Edits to a nanobody against a phasin domain-containing protein

The target is a phasin domain-containing protein from Alphaproteobacteria: MIDDIENMPNGDVAVQRNLRRSFSGLRDILTRLPEDRMMEAELVAEQSKAFLETASQSRVNQTMIRSASAGLRQAAERLDDVAPRVLELCRQITDQVE

The starting nanobody, numbered sequentially along its chain, is: QVQLVESGGGLVQAGGSLRLSCAASGRTFRDYDMGWFRQAQGKEREFVATIEAFDGSTYYTNSVKGRFTISRDDATNTVYLQMNSLKPEDTAIYYCAAIDILLIPDVEDPDSYQYWGQGTQVTVSS

The predicted pose of the binder on its target:
Amino acid sequence: MIDDIENMPNGDVAVQRNLRRSFSGLRDILTRLPEDRMMEAELVAEQSKAFLETASQSRVNQTMIRSASAGLRQAAERLDDVAPRVLELCRQITDQVE
Amino acid sequence: QVQLVESGGGLVQAGGSLRLSCAASGRTFRDYDMGWFRQAQGKEREFVATIEAFDGSTYYTNSVKGRFTISRDDATNTVYLQMNSLKPEDTAIYYCAAIDILLIPDVEDPDSYQYWGQGTQVTVSS
Repeated sequence: MIDDIENMPNGDVAVQRNLRRSFSGLRDILTRLPEDRMMEAELVAEQSKAFLETASQSRVNQTMIRSASAGLRQAAERLDDVAPRVLELCRQITDQVE
Repeated sequence: QVQLVESGGGLVQAGGSLRLSCAASGRTFRDYDMGWFRQAQGKEREFVATIEAFDGSTYYTNSVKGRFTISRDDATNTVYLQMNSLKPEDTAIYYCAAIDILLIPDVEDPDSYQYWGQGTQVTVSS
């Protein structure tokens, strides 16, 4: 669910704060999209959760992070016509971890 | 572009209260974190408080915790600073500041913020 984006893994306090801030913005934009774009919004939400789960793994490597980042950014690109700030926020989110 | 205009400053006796307002215009206020900084004569601009856009999380410098409250009203594009139990050391020019959610701030660093108001003077007499 889009509402679940805000649950963040533990880590450095400043990184957690900034990621929570970025995801709060992403959730706000996604929940305001037109009803006929909600499937694409849910894909972004699902990829956001997958990204966070990957980034939280104790044995995560750069290949895993880059793959999850690509998935999230690709999902966000589907919304670039109506909400270009979605992709911008997803880039911000992935940059904070990569 | 965002324009910020502070108001509500003035002279108040120690122990008194004052409420500052910052009106934003020109852009969607909803997408901005808003903050207050202050600059006493001869000193550098220092962080007072910030309030995040969407979830409303607040941060305060230690010397004002429990005395100052930042709040925002997205319907009127206004951010407020309620200042209680004022002390002479709170005397300063108070500035409103804003940063887009697409930028990551160092919350206490003035250089992180994109837009600034002209400032309003707060003077606390003994």

All structures and binding effects here are computed and would need to be confirmed by experiment.

The first mutant has phenylalanine in place of Asp31, isoleucine in place of Ser57 and proline in place of Ile104, and is predicted to weaken binding greatly. In CDR1, Phe31 trades a salt bridge with target Arg85 for packing against Arg85 and Ile29. In CDR2, Ile57 cannot keep the serine's hydrogen bond to target Arg20. In CDR3, Pro104 gives up the packing against target Asn18, Gln92 and Gln96, plausibly the costliest loss. The starting design remains the parent, the best design so far, on which each mutant is built.

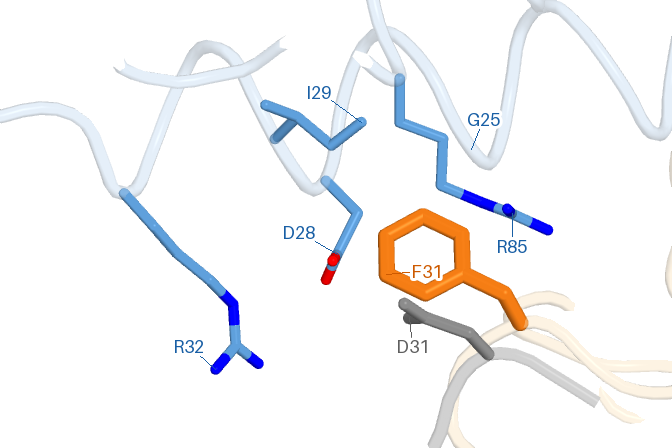
Phenylalanine in place of Asp31 near target Asp28, Ile29 and Arg85, with the old side chain gray, the new one orange and target residues blue. Only one of the repeated predictions is pictured each time, with dashes for its possible hydrogen bonds; the text follows the consensus of the predictions, so the two can differ.

Glutamate in place of Asp55, isoleucine in place of Ser57 and tyrosine in place of Leu103 are together predicted to boost binding. The longer Glu55 keeps the salt bridge with target Arg20 and also reaches Ser24, packing against it and forming a hydrogen bond. Ile57 now rests against Arg20, whose long aliphatic stem can accommodate a nonpolar neighbor. Tyr103 preserves a backbone hydrogen bond to target Arg21, and binder Asp31 gains a salt bridge with target Arg32. The credit cannot be divided, and all three edits pass into the new parent.

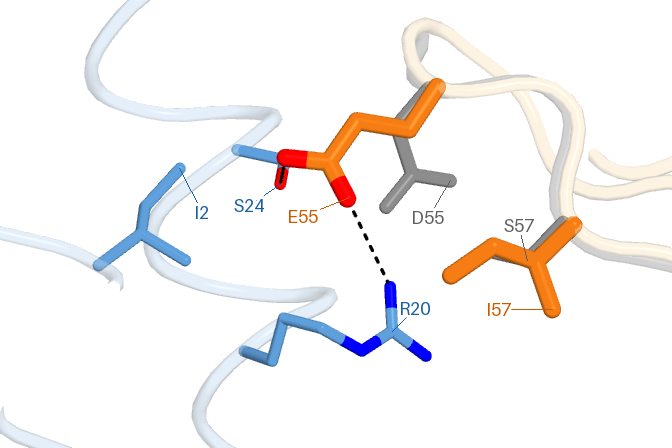
Glutamate in place of Asp55 and isoleucine in place of Ser57, with target Ile2, Arg20 and Ser24.

With asparagine in place of both Tyr59 and Asp100, and glycine in place of Tyr103, the mutant ranks far lower. Asn59 loses the tyrosine's packing on target Arg17 and its hydrogen bond to Arg20. Neutral Asn100 offers target Arg85 only a hydrogen bond where there was a salt bridge, and the backbone of Gly103 bonds to target Gln92 instead of Arg21. Each edit loosens the hold on an arginine, which probably explains the drop.

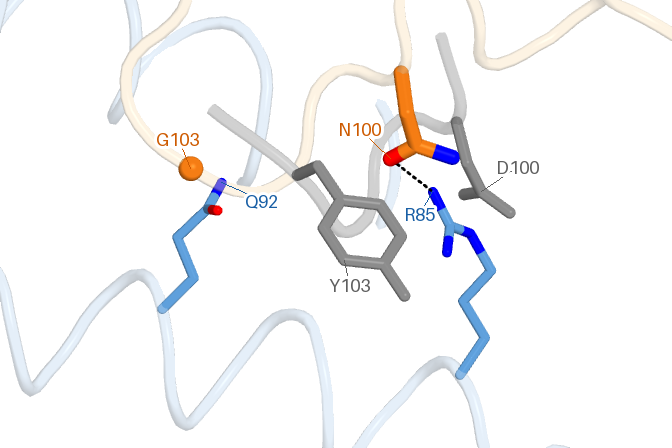
Glycine in place of Tyr103 and asparagine in place of Asp100, with target Arg85 and Gln92.

A mutant carrying phenylalanine in place of Asp31, aspartate in place of Glu55 and alanine in place of Ile104 underperforms in silico. Phe31 exchanges salt bridges with target Arg32 and Arg85 for packing on Gly25, Ile29 and Arg85. Asp55 pairs with target Arg27 rather than Arg20. Ala104 still meets target Asn18 but no longer reaches Gln92 or Gln96, again suggesting that the isoleucine's bulk is useful.

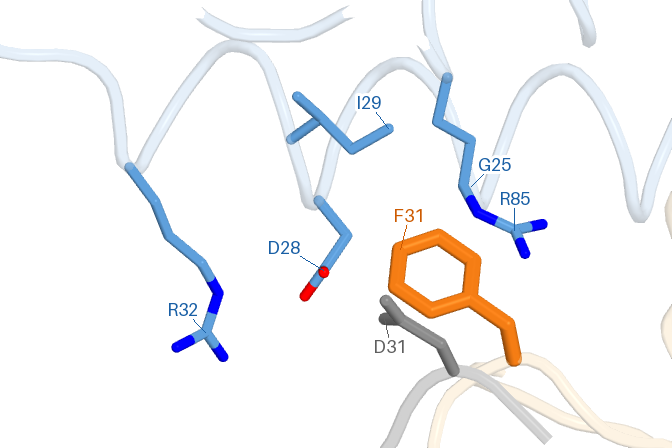
Phenylalanine in place of Asp31, with target Gly25, Ile29, Arg32 and Arg85.

Valine in place of Tyr59, histidine in place of Tyr103, arginine in place of Pro105 and isoleucine in place of Val107 are predicted to diminish binding. Val59 only grazes target Arg17 and has no hydroxyl to offer Arg20. Arg105 brings a positive charge close to target Arg17 and Arg21, a likely source of repulsion. His103 keeps the backbone bond to Arg21, and Ile107 adds packing on Arg17, apparently too little to compensate.

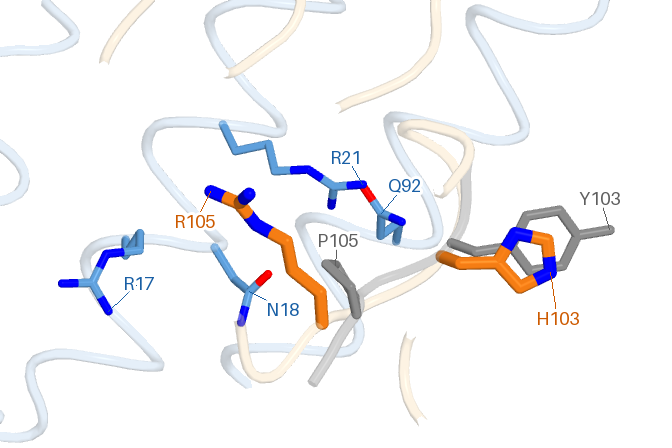
Arginine in place of Pro105 and histidine in place of Tyr103, with target Arg17, Asn18, Arg21 and Gln92.

Combining proline in place of Tyr59, serine in place of Asp100, glutamate in place of Leu102 and threonine in place of Ile104 is predicted to be very harmful. The complex cannot be modelled reliably, so only the parent's contacts offer clues. Leu102 lies against target Arg85, Glu88 and Leu89, where a glutamate would meet a like charge and a nonpolar side chain. The other edits replace residues that hold target Arg17, Arg20, Arg85 and the Gln92 region.

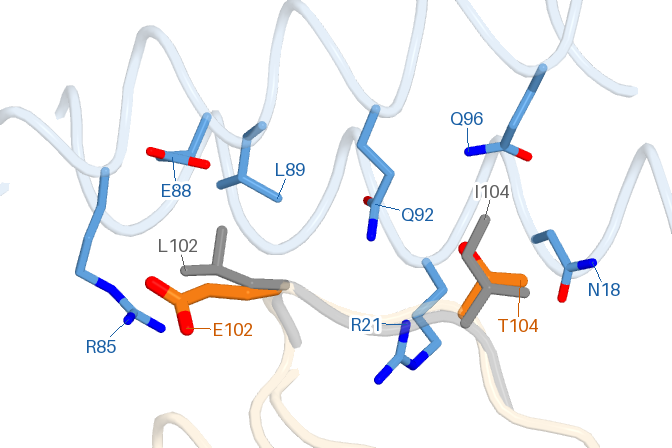
Glutamate in place of Leu102 and threonine in place of Ile104, laid onto the parent's pose near target Glu88, Leu89, Gln92 and Gln96.

Glycine in place of both Ile57 and Asp106, with leucine in place of Tyr103, ranks lower than the parent. Gly57 has no side chain to lay against target Arg20, and binder Glu52 loses its salt bridge to that arginine, so poorer coverage of Arg20 may be responsible. Leu103 retains the backbone bond to target Arg21, while position 106 makes no lasting contact before or after.

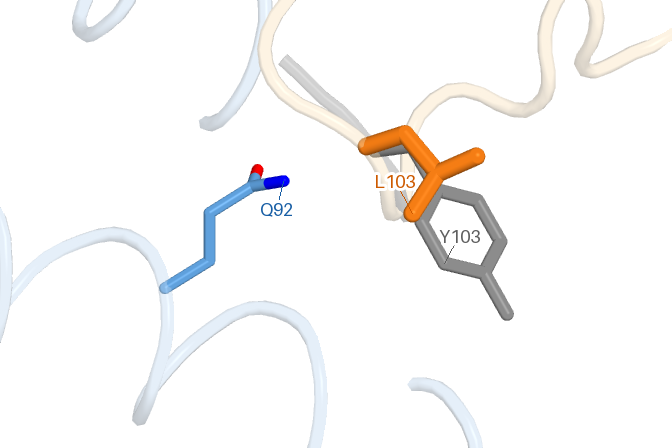
Leucine in place of Tyr103, with target Gln92.

The mutant with glutamate in place of Thr28, phenylalanine in place of Asp31, serine in place of Pro105 and proline in place of Val107 outperforms the parent in silico. Binder Glu28 forms a salt bridge with target Arg85, where the threonine had no steady partner. Phe31 packs on target Ile29 and Arg85, and an acid that sat close to target Asp28 is gone. The earlier mutants with Phe31 lacked Glu28 and also replaced Ile104, so its value may depend on context.

In CDR3, Ser105 hydrogen bonds to target Arg17 and, through its backbone, to Asn18, while Pro107 packs on Arg17. That arginine also gains salt bridges from binder Asp33 and Glu52, and a hydrogen bond replaces its packing with Tyr59. This network seems to outweigh the lost backbone bonds from binder Asp100 and Ile101 to target Arg21. All four edits are carried into the new parent.

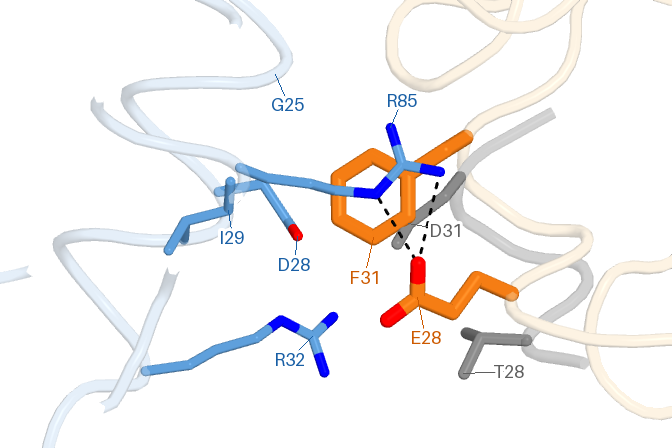
Phenylalanine in place of Asp31 and glutamate in place of Thr28, with target Asp28, Ile29, Arg32 and Arg85.

Leucine in place of both Phe31 and Ile99, aspartate in place of Glu52 and phenylalanine in place of Leu102 are predicted to diminish binding sharply. Leu31 loses the ring's packing on target Ile29 and only brushes Arg85. The shorter Asp52 pairs with target Arg17 but no longer with Arg20. Phe102 keeps target Leu89 while shifting from Glu88 to Arg85, and position 99 stays marginal. Although chemically conservative, these edits suggest that side-chain reach and shape matter.

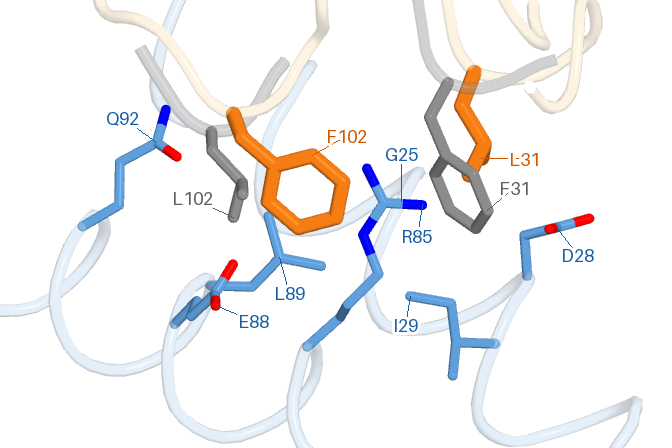
Phenylalanine in place of Leu102 and leucine in place of Phe31, with target Ile29, Arg85, Glu88 and Leu89.

With glutamate in place of Asp33, aspartate in place of Glu52 and serine in place of Asp100, the mutant ranks much lower. No dependable binding geometry emerges. In the parent, Asp33 bridges target Arg17 and Arg21, Glu52 bridges Arg17 and Arg20, and Asp100 pairs with Arg85. Resizing the first two acids while removing the third may disrupt this charge matching.

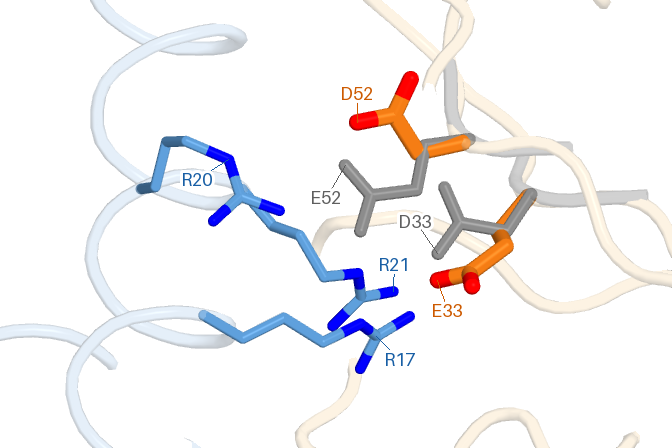
Aspartate in place of Glu52 and glutamate in place of Asp33, laid onto the parent's pose beside target Arg17, Arg20 and Arg21.

Tyrosine in place of Phe31, glutamine in place of Glu52 and aspartate in place of Glu55 are predicted to weaken binding. Tyr31 packs on target Ile29 and Arg85 as the phenylalanine does, so the CDR2 edits are likelier causes. Uncharged Gln52 gives up the salt bridges with target Arg17 and Arg20 and packs on Arg21 instead. Asp55 keeps the hydrogen bond to target Ser24 but releases Arg20.

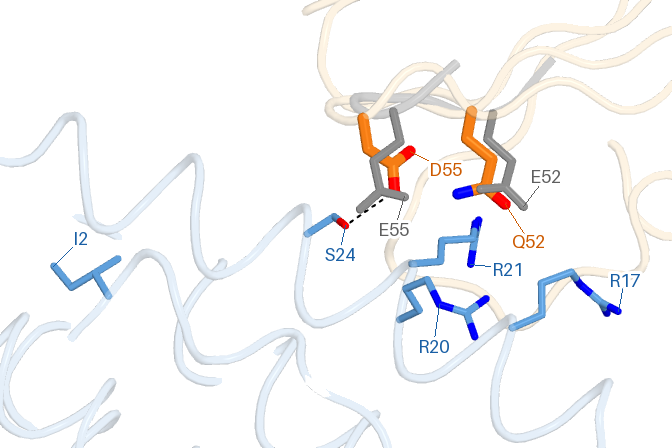
Aspartate in place of Glu55 and glutamine in place of Glu52, with target Arg17, Arg20, Arg21 and Ser24.

A mutant with aspartate in place of Glu55, asparagine in place of Asp100, phenylalanine in place of Ile101 and alanine in place of Ser105 underperforms badly in silico. Asp55 turns from target Arg20 to Arg27, Asn100 loses the salt bridge with Arg85, and Phe101 moves from Arg21 to Gly25 while keeping Leu89. Ala105 retains its backbone bonds but lacks the hydroxyl that bound target Arg17. Binder Asp33, Glu52 and Tyr59 also lose their bonds to Arg17, hinting that the serine helps position it.

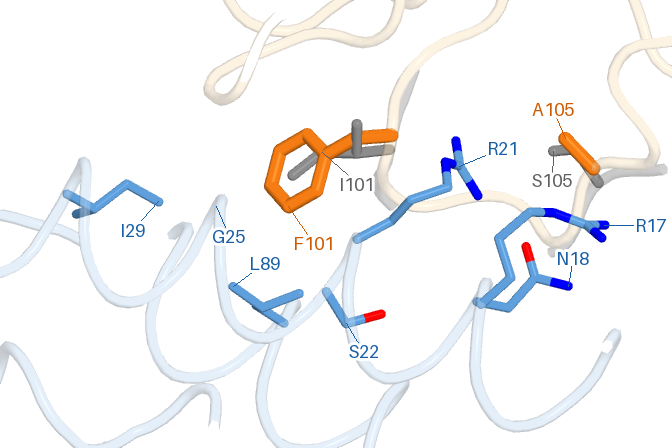
Phenylalanine in place of Ile101 and alanine in place of Ser105, with target Arg17, Arg21, Gly25 and Leu89.

Aspartate in place of Glu55, threonine in place of Ile99, glutamate in place of Tyr103 and alanine in place of Pro107 are predicted to be strongly harmful. Here Asp55 does pair with target Arg20, as well as Arg27, though neither it nor Ile57 packs on Arg20. Glu103 loses the backbone bond to target Arg21 and forms no salt bridge despite its charge. Ala107 scarcely meets target Arg17, and Thr99 loses an already faint contact. The damage appears to be spread across several sites.

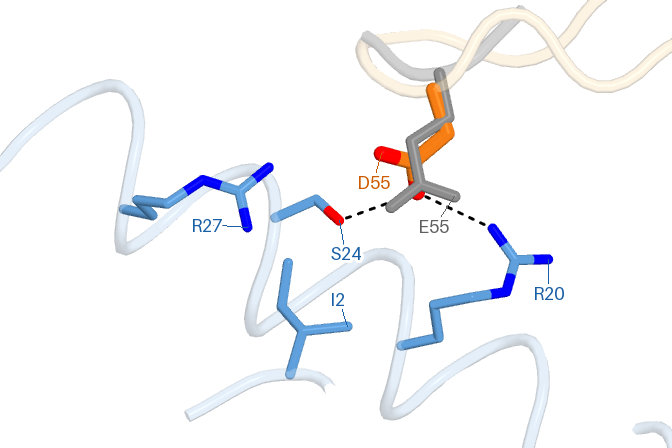
Aspartate in place of Glu55, with target Arg20, Ser24 and Arg27.

Lysine in place of Arg30, phenylalanine in place of Tyr32, tyrosine in place of Glu55 and arginine in place of Asp106 give a mutant that ranks lower. Lys30 keeps the salt bridge with target Asp28 but not the packing on target Asp28 and Arg32. Tyr55 contacts target Glu6 and Ser24 while abandoning Arg20, probably a poor exchange. Binder positions 32 and 106 have little or no contact either way.

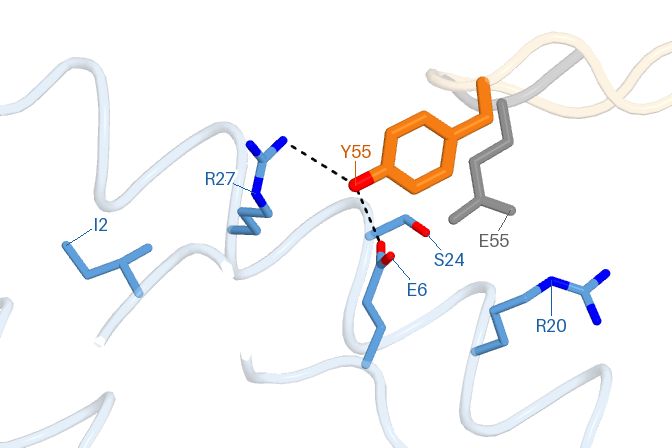
Tyrosine in place of Glu55, with target Glu6, Arg20 and Ser24.

Glutamate in place of Ile57, with tyrosine in place of both Ile101 and Ile104, is predicted to weaken binding substantially. Glu57 hardly engages target Arg20, and binder Glu55 loses its salt bridge there. Tyr101 gains a backbone bond to target Arg21, but its packing shifts from Arg21 to Gly25, as with phenylalanine. Tyr104 leaves target Asn18 and Gln96, suggesting that size alone cannot substitute for the isoleucine's shape.

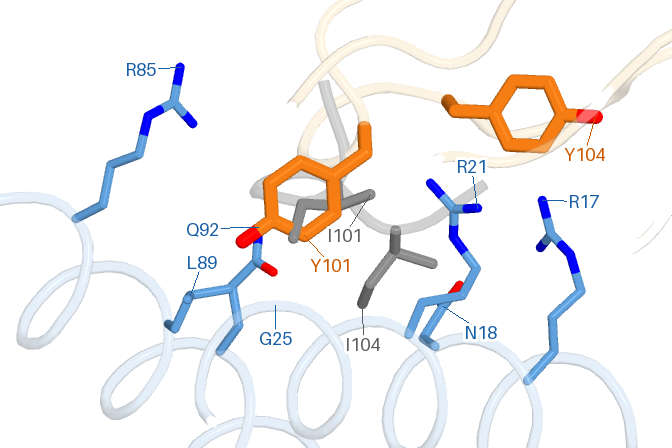
Tyrosine in place of both Ile101 and Ile104, with target Asn18, Arg21, Gly25 and Leu89.

Serine in place of Phe31, leucine in place of Glu52, arginine in place of Ser105 and aspartate in place of Pro107 rank far below the parent. The modelled placement is too uncertain to show new contacts. The edits remove the ring on target Ile29 and alter much of the shell around target Arg17, where losing an acid and adding an arginine would be expected to be unfavorable.

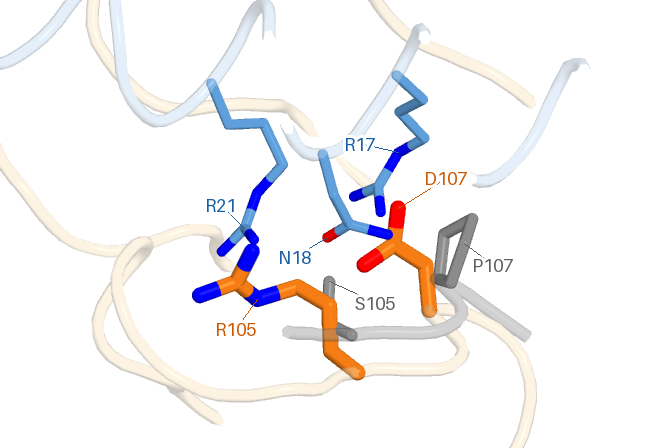
Arginine in place of Ser105 and aspartate in place of Pro107, laid onto the parent's pose near target Arg17, Asn18 and Arg21.

Tyrosine in place of Glu28, phenylalanine in place of Ile101, alanine in place of Tyr103 and leucine in place of Pro107 are predicted to diminish binding greatly. Again, no trustworthy arrangement is found. Tyr28 cannot keep the salt bridge with target Arg85, and the other edits replace residues that meet target Arg21, Leu89 and Arg17, but their separate effects are unresolved.

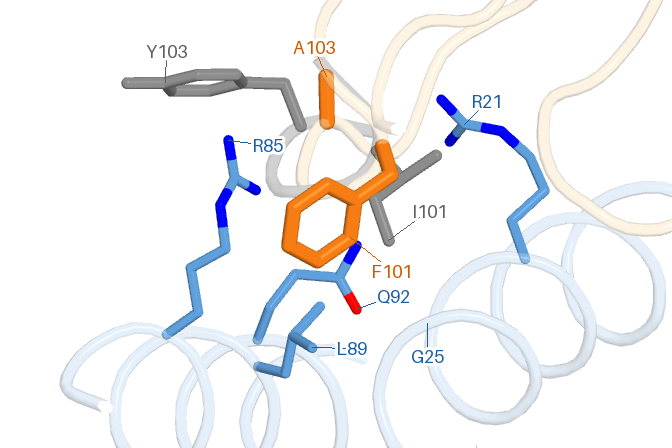
Phenylalanine in place of Ile101 and alanine in place of Tyr103, laid onto the parent's pose near target Arg21, Leu89 and Gln92.

The best design overall is therefore the parent carrying Glu28, Phe31, Glu55, Ile57, Tyr103, Ser105 and Pro107. It ranks far higher than the starting nanobody, and its interface is predicted with confidence. Its sequence is: QVQLVESGGGLVQAGGSLRLSCAASGREFRFYDMGWFRQAQGKEREFVATIEAFEGITYYTNSVKGRFTISRDDATNTVYLQMNSLKPEDTAIYYCAAIDILYISDPEDPDSYQYWGQGTQVTVSS

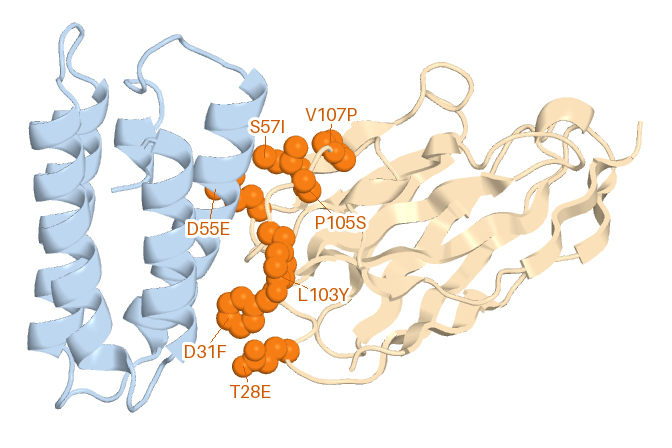
The whole final complex, with the target pale blue, the binder pale orange and side chains that differ from the start as orange spheres.

On this arginine-rich helical surface, the predictions favor acids of suitable reach: binder Asp33, Glu52 and Glu55 for target Arg17, Arg20 and Arg21, and binder Glu28 and Asp100 for target Arg85. Binder Tyr59 and Ser105 supply hydroxyls to the first cluster, Tyr103 adds a backbone bond, and Arg30 pairs with target Asp28. Nonpolar packing completes the fit, with binder Phe31 on target Ile29, Ile57 on Arg20, Ile101 and Leu102 on Leu89, Ile104 on Asn18 and Gln96, and Pro107 on Arg17. Binder Phe54 covers target Ser24, Gly25 and Asp28 but is never varied.

The predictions disfavor shortening or neutralizing the acids at binder positions 52 and 55, removing the charge at 100, placing arginine at 105 or an aromatic ring at 101, and replacing Tyr59 or Ile104. Extra acids at 57, 102 or 103 show no benefit, so placement seems to count for more than net charge. Because every mutant combines several edits, these preferences are inferences from patterns across mutants.